How can a small protein grip a surface where hydrocarbon side chains lie among charges of both signs? This site on ADP-ribose pyrophosphatase from Bacillota combines a loop bearing glutamates with a helix bearing lysine and arginine, and a partner must compensate for the water it displaces from either. The binder here is a helical minibinder of 88 residues. All structures and binding outcomes are computational estimates, and none has been measured.

Target sequence: MTGYIKFLRDYVGHQPIQMVGAGVFVENERGELLLGLRIDNHCWGTAGGAVELGETVEEGAKREMFEETGLIAEELELLGVFSGEDTHYTYPNGDEVYVIDVKFVCRKFHGTLKPQESEVSELRFFPIAELPENISPMEIISVNKYLQMRKNFRS

Starting binder: SEEETKKLAERIEKAIAKYKKNGGKPDEKLVELLQEVIEMGIKDEEFKKMLKNLIKRYEEAKKKGDKQAIKYIMQFAANVLSILLGDL

Here is the predicted structure of the unmutated complex.
């Protein structure tokens, strides 16, 4: 949970804001994708969250990956930047956002899986063939790009 | 054939557009198109398995009357068809 976004909400209420998010598609050596089951909506998603004041997007992505999964990224590759109406969302509490969502792929990491229990109830590496159907709507466009990238790299 | 592939791509494009226009209302045509793509031949074994698993989950969700699962499956099906459209 970001302190900056919480601070803004004290002043603007539910008004639409533009925020920068950073997240990571973590892929293990078997080519499986790490997803976490979100407590708030019971959908699977990647590790990520709001970039804090003074962070680079890379720093934010690595911090969120560690906080949510316990894993420490050694390298990140930029997958893409997703924005506009495709990343427009109104939370159940009425908060409205347009997210500039910066997504990375991480294939080199260390550490031990440890879900952030306040936000994620389960962490699991999925074979691509067995991806769950209930992927968060906010993640669909970036998952599309990840799957396209994945298809282009396999031979 | 090249003509059959072009017709399939047009049908996929129209089905995705209709799905989005109707606010994401479930549409069995999306699953039918996934089946047709599998029958036309997919070289990527991982994606082929993904499509077959998605169809299996759809049939199970229909049998149970699980409307929420059907909604997620349709969203994912539209996404995968969009990816595959680029190959056609």

At the start, the binder's third and fourth helices face the target's loop from I128 to I135 and its helical stretch from I140 to R154. Each candidate carries replacements in the binder and is compared with the incumbent, the best design so far.

Is predicted binding gained or reduced with Q68K and Y72N? Gained. On the fourth helix, Y72 rests against target C43, E133 and N134, and the smaller asparagine keeps E133 and N134. Position 68 makes no lasting contact before or after. Elsewhere, binder K49 gains a salt bridge to target E130, M50 meets target I128 and L84 meets target K151, while N79 leaves target I140. The benefit may come from this resettling, though neither replacement can be credited alone. Both are carried forward.

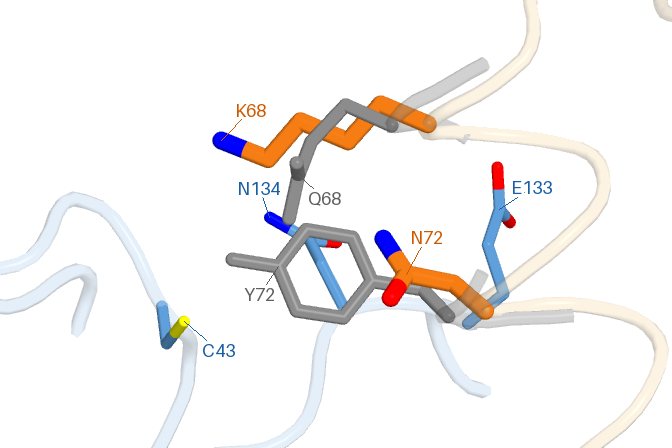
Y72N and Q68K are shown with target C43, E133 and N134, with old side chains gray, new ones orange and target residues blue. Here and below, any dashes link polar atoms that lie close in one sampled model; only those that persist from model to model count as bonds in the text.

Could you help me understand how F76R affects recognition of the target? Predicted recognition suffers badly. F76, on the fourth helix, lies against target L131, whereas the arginine candidate cannot be placed reliably. In this version of the binder, trading a nonpolar contact for a charge may be too costly. The incumbent stays.

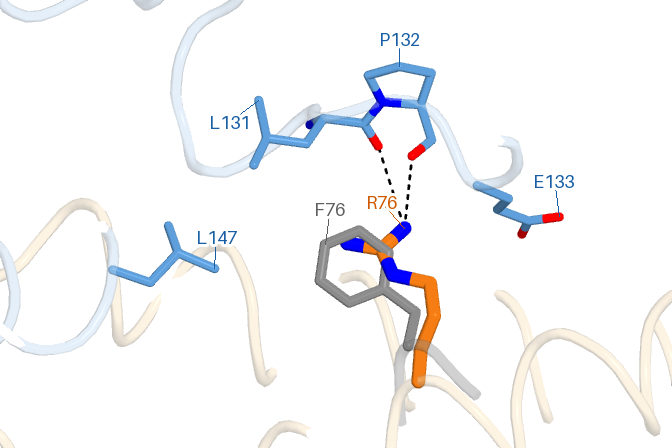
F76R is shown beside target L131, P132, E133 and L147.

Which word fits the predicted binding of the E46D and F47Y candidate, stronger or weaker? Weaker. On the third helix, E46 touches target I128 and pairs with target R150 and R154; the shorter aspartate keeps only the R154 salt bridge. Tyrosine preserves the contacts of F47 with target L147 and K151 and adds a hydrogen bond to the L147 backbone. Lost reach at position 46 plausibly outweighs that addition, and neither replacement is kept.

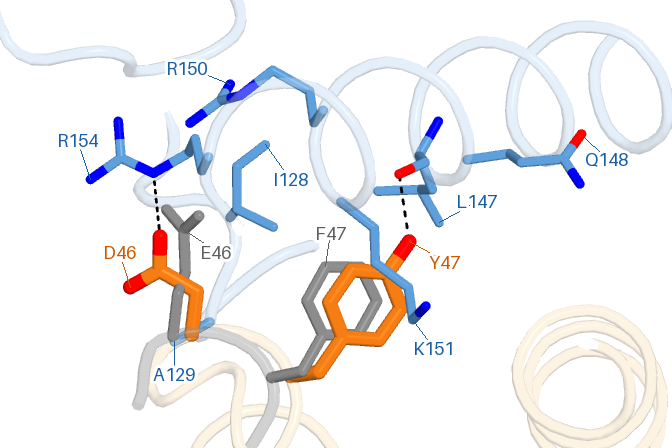
E46D and F47Y appear with target I128, L147, R150, K151 and R154.

Do E46P, F76I, L84F and D87G together raise or reduce binding? They sharply reduce it in the prediction, leaving no dependable bound arrangement. In the incumbent, E46 pairs with target R150 and R154, F76 touches target L131, and L84 and D87 meet target K151, the latter through a salt bridge. Removing acids opposite a basic surface probably hurts, and proline and glycine can both destabilize helices. The set is dropped.

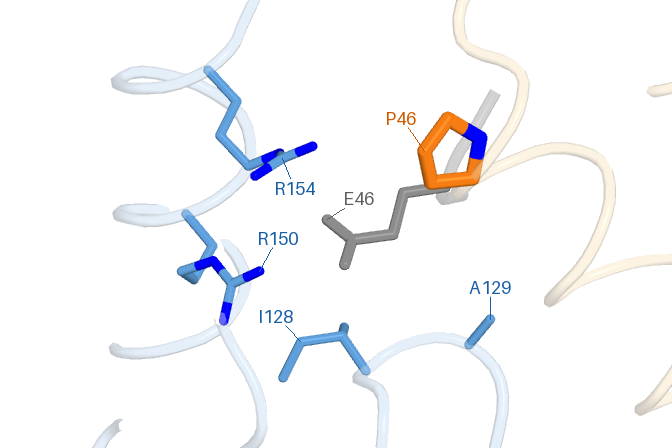
E46P is overlaid on the earlier design's pose, near target I128, R150 and R154.

What do K49Q and N53E do to recognition? It is predicted to suffer greatly, and the candidate's position on the target becomes uncertain. On the third helix, K49 touches target A129 and pairs with target E130, while N53 hydrogen-bonds to the A129 backbone. Removing a positive charge and adding a negative one beside this acidic loop could cause repulsion. The incumbent stands.

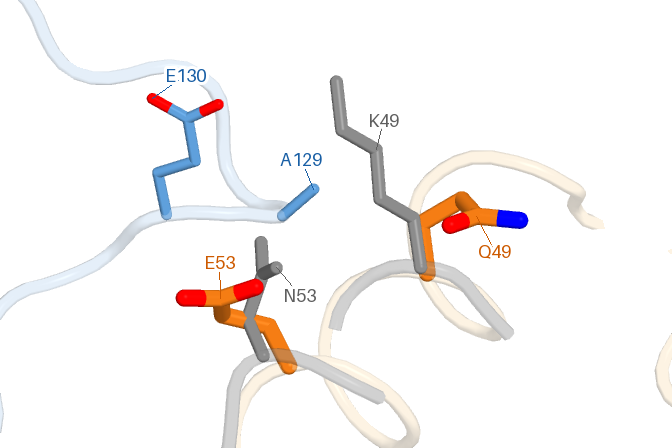
K49Q and N53E are drawn with target A129 and E130.

Stronger or weaker: how is the L51A and E59L candidate expected to bind? Stronger. Neither third-helix position touches the target consistently, before or after, so direct contacts do not explain the result. Binder F47 does gain contact with target I128, and I83 with target K151, which suggests a shift in how the helices sit. Both replacements join the incumbent.

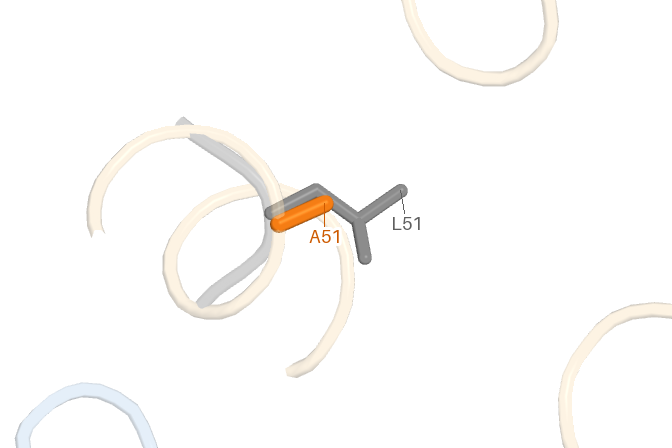
L51A is shown with no target residue near enough to draw.

Is modelled binding gained or reduced with D44Q and I83Q? Greatly reduced, with no trustworthy placement. D44, in a binder loop, forms a salt bridge with target K151, and I83, on the fourth helix, nestles against target L147, Q148 and K151. Glutamine removes the charge at one position and the hydrophobic character at the other. Either loss could matter, and both replacements are discarded.

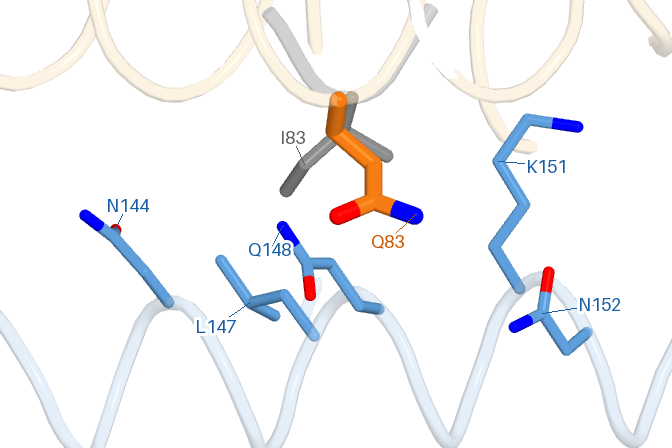
I83Q is overlaid on the earlier design's pose, beside target L147, Q148 and K151.

How does F76R affect recognition when made in the present incumbent? Predicted recognition improves. F76 lies against target L131 and L147; arginine instead hydrogen-bonds to the backbone of target P132, and binder L54 gains contact with target E133. A long, positive hydrogen-bond donor seems well suited to an acidic loop. Yet the same replacement fares very poorly without L51A and E59L, so that pair may let the binder accommodate it. R76 is carried forward.

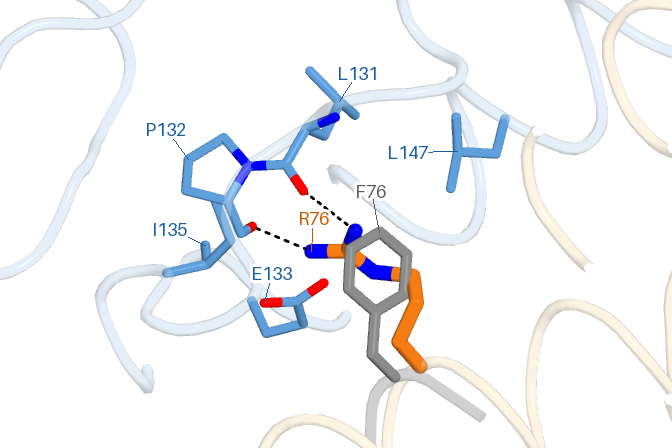
F76R appears among target L131, P132, E133, I135 and L147.

Would you call binding stronger or weaker with E46L and I73L? Weaker, as computed. Leucine at 46 keeps contact with target I128 and touches target R154, but cannot form glutamate's salt bridge to target R150. Position 73, on the fourth helix, touches target E133 either way. Binder L54 and R57 lose their packing against E133, while D44 gains contact with R154. The missing charge is a plausible cause, though it is not isolated. The incumbent is retained.

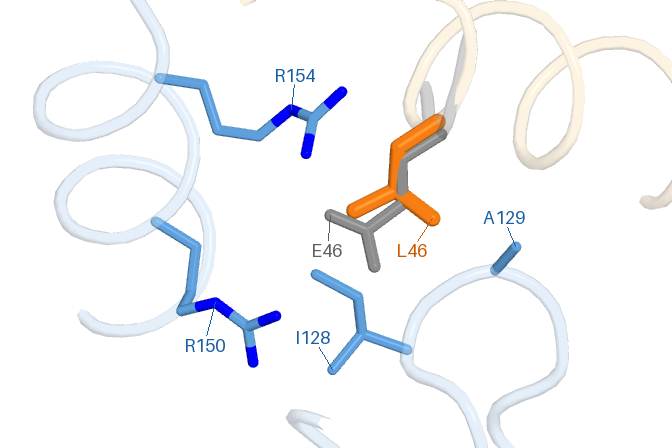
E46L is shown with target I128, A129, R150 and R154.

Does binding rise or fall with L8I, M50V, N53R and R76F? It is predicted to fall steeply, and no convincing complex emerges. L8, on the first helix, has no regular target contact. M50 lies against target I128, A129 and L147, while N53 and R76 bond to the target loop's backbone. The previous incumbent binds in the model with F76, so that reversal alone seems insufficient. Valine may lack methionine's reach, or arginine may crowd position 53. None is kept.

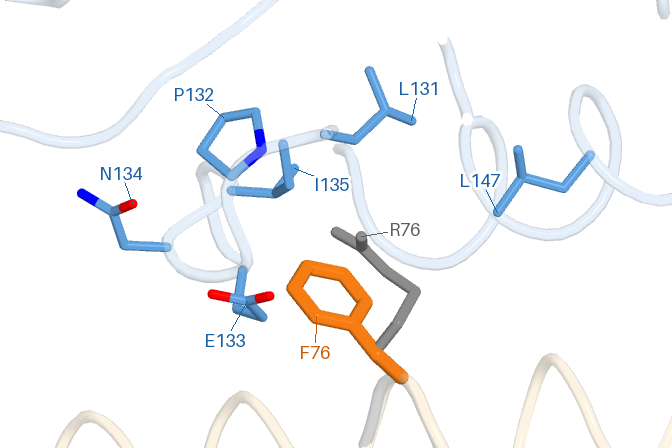
R76F is overlaid on the earlier design's pose, near target L131, P132, E133 and L147.

I wonder, what effect does D44T have on recognition? Modelled recognition suffers severely, with no reliable docking. In this incumbent D44 merely rests against target K151, which hardly explains so large an effect. Aspartate may supply broader attraction to the basic helix, or help shape the binder's own loop. It stays in place.

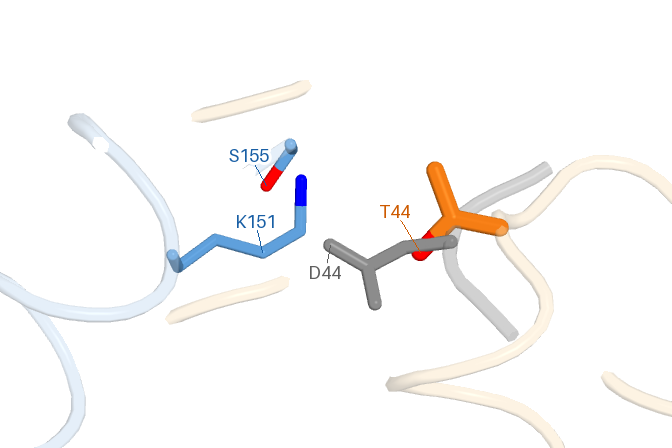
D44T is overlaid on the earlier design's pose, with target K151 and S155.

Which describes expected binding with K49V and N53F, stronger or weaker? Much weaker, and the binder finds no settled position. Valine cannot reproduce the salt bridge from K49 to target E130, and a phenylalanine side chain cannot make the hydrogen bond from N53 to target A129. Hydrophobic groups seem poor substitutes along this polar edge, and the incumbent holds.

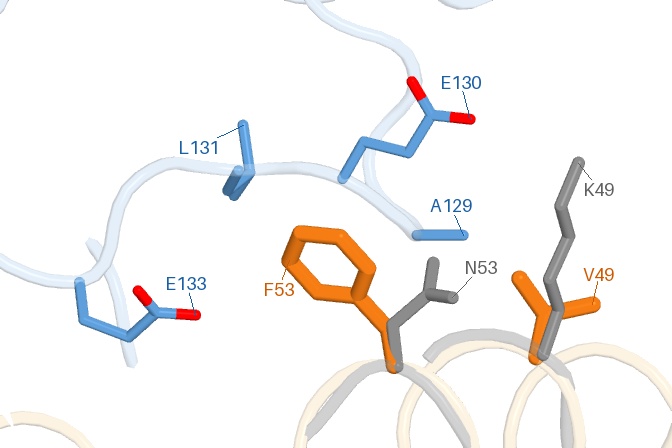
N53F and K49V are overlaid on the earlier design's pose, beside target A129, E130, L131 and E133.

Is predicted binding gained or reduced with N53R and R76Q? Heavily reduced, with the bound geometry unresolved. N53 and R76 hydrogen-bond to the backbone of target A129 and P132, respectively. Their replacements can also donate hydrogen bonds, so length and orientation may matter as much as having a donor. Neither is adopted.

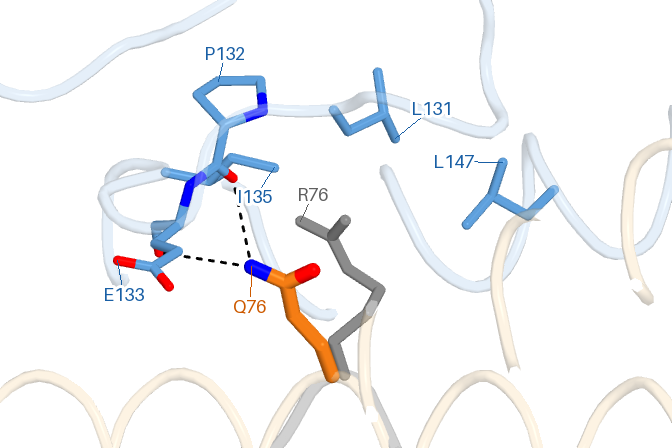
R76Q is drawn with target L131, P132, E133, I135 and L147.

Can you explain the effect of E4D, F47W, K52E and I55A on recognition? It improves in the prediction. Position 4, on the first helix, and positions 52 and 55, on the third, make no persistent target contact in either form. F47 touches target I128 and K151, whereas tryptophan lies against L147 and K151. Meanwhile, binder D44 loses contact with K151, and M50 with L147. The broader ring may cover the target helix well, but its contribution is not separated from the others. All four are kept.

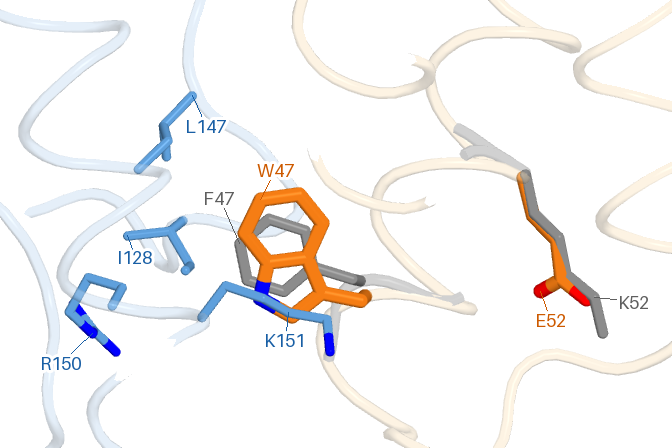
F47W and K52E appear with target I128, L147, R150 and K151.

Is stronger or weaker the word for binding with K49Y, R76Q, N79Q and L84E? Far weaker, by prediction, with no credible placement. The incumbent's K49 pairs with target E130, R76 bonds to the target P132 backbone, N79 hydrogen-bonds to target N144, and L84 only grazes target K151. Disturbing polar contacts on both loop and helix may be more than the interface tolerates. The candidate is set aside.

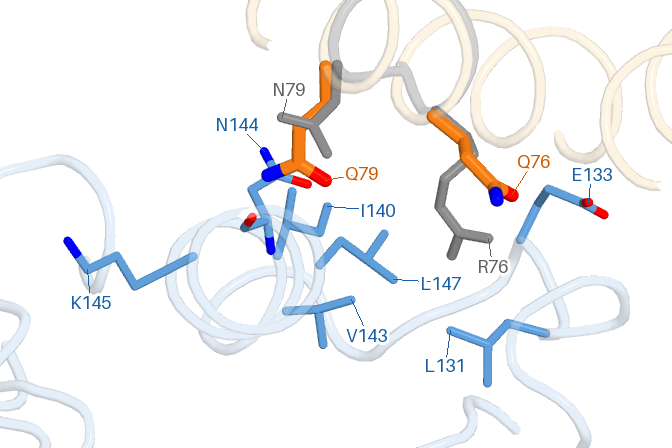
R76Q and N79Q are overlaid on the earlier design's pose, near target L131, E133, I140, N144 and L147.

The best design overall carries E4D, F47W, L51A, K52E, I55A, E59L, Q68K, Y72N and F76R. It is predicted to bind far better than the starting design, and its interface is modelled with confidence.

Final binder: SEEDTKKLAERIEKAIAKYKKNGGKPDEKLVELLQEVIEMGIKDEEWKKMAENLAKRYLEAKKKGDKKAIKNIMQRAANVLSILLGDL

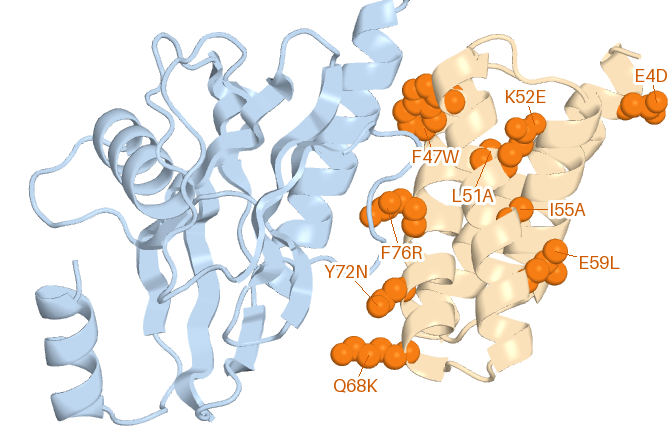
The whole final complex shows the target in pale blue and the binder in pale orange, with side chains that differ from the start as orange spheres.

Opposite the target's basic helix, the predictions favor acids on the binder: D44 near target R154, the longer E46 reaching R150 and R154, and D87 pairing with K151. They favor hydrophobic side chains alongside, with W47 and I83 against target L147 and K151, and M50 against I128 and A129. The amides of binder Q75 and N79 bond to target N144. Along the acidic loop, they favor positive charges and hydrogen-bond donors: K49 for target E130, N53 for the A129 backbone, R57 for E133 and the nearby backbone, and R76 for the P132 backbone, though R76 helps only once A51 and L59 are present.

The predictions disfavor threonine at 44 most directly. On the less specific evidence of combined replacements, they also argue against shortening or neutralizing E46, replacing K49 or N53, putting glutamine at 76 or 83, and introducing helix-breaking residues at the interface.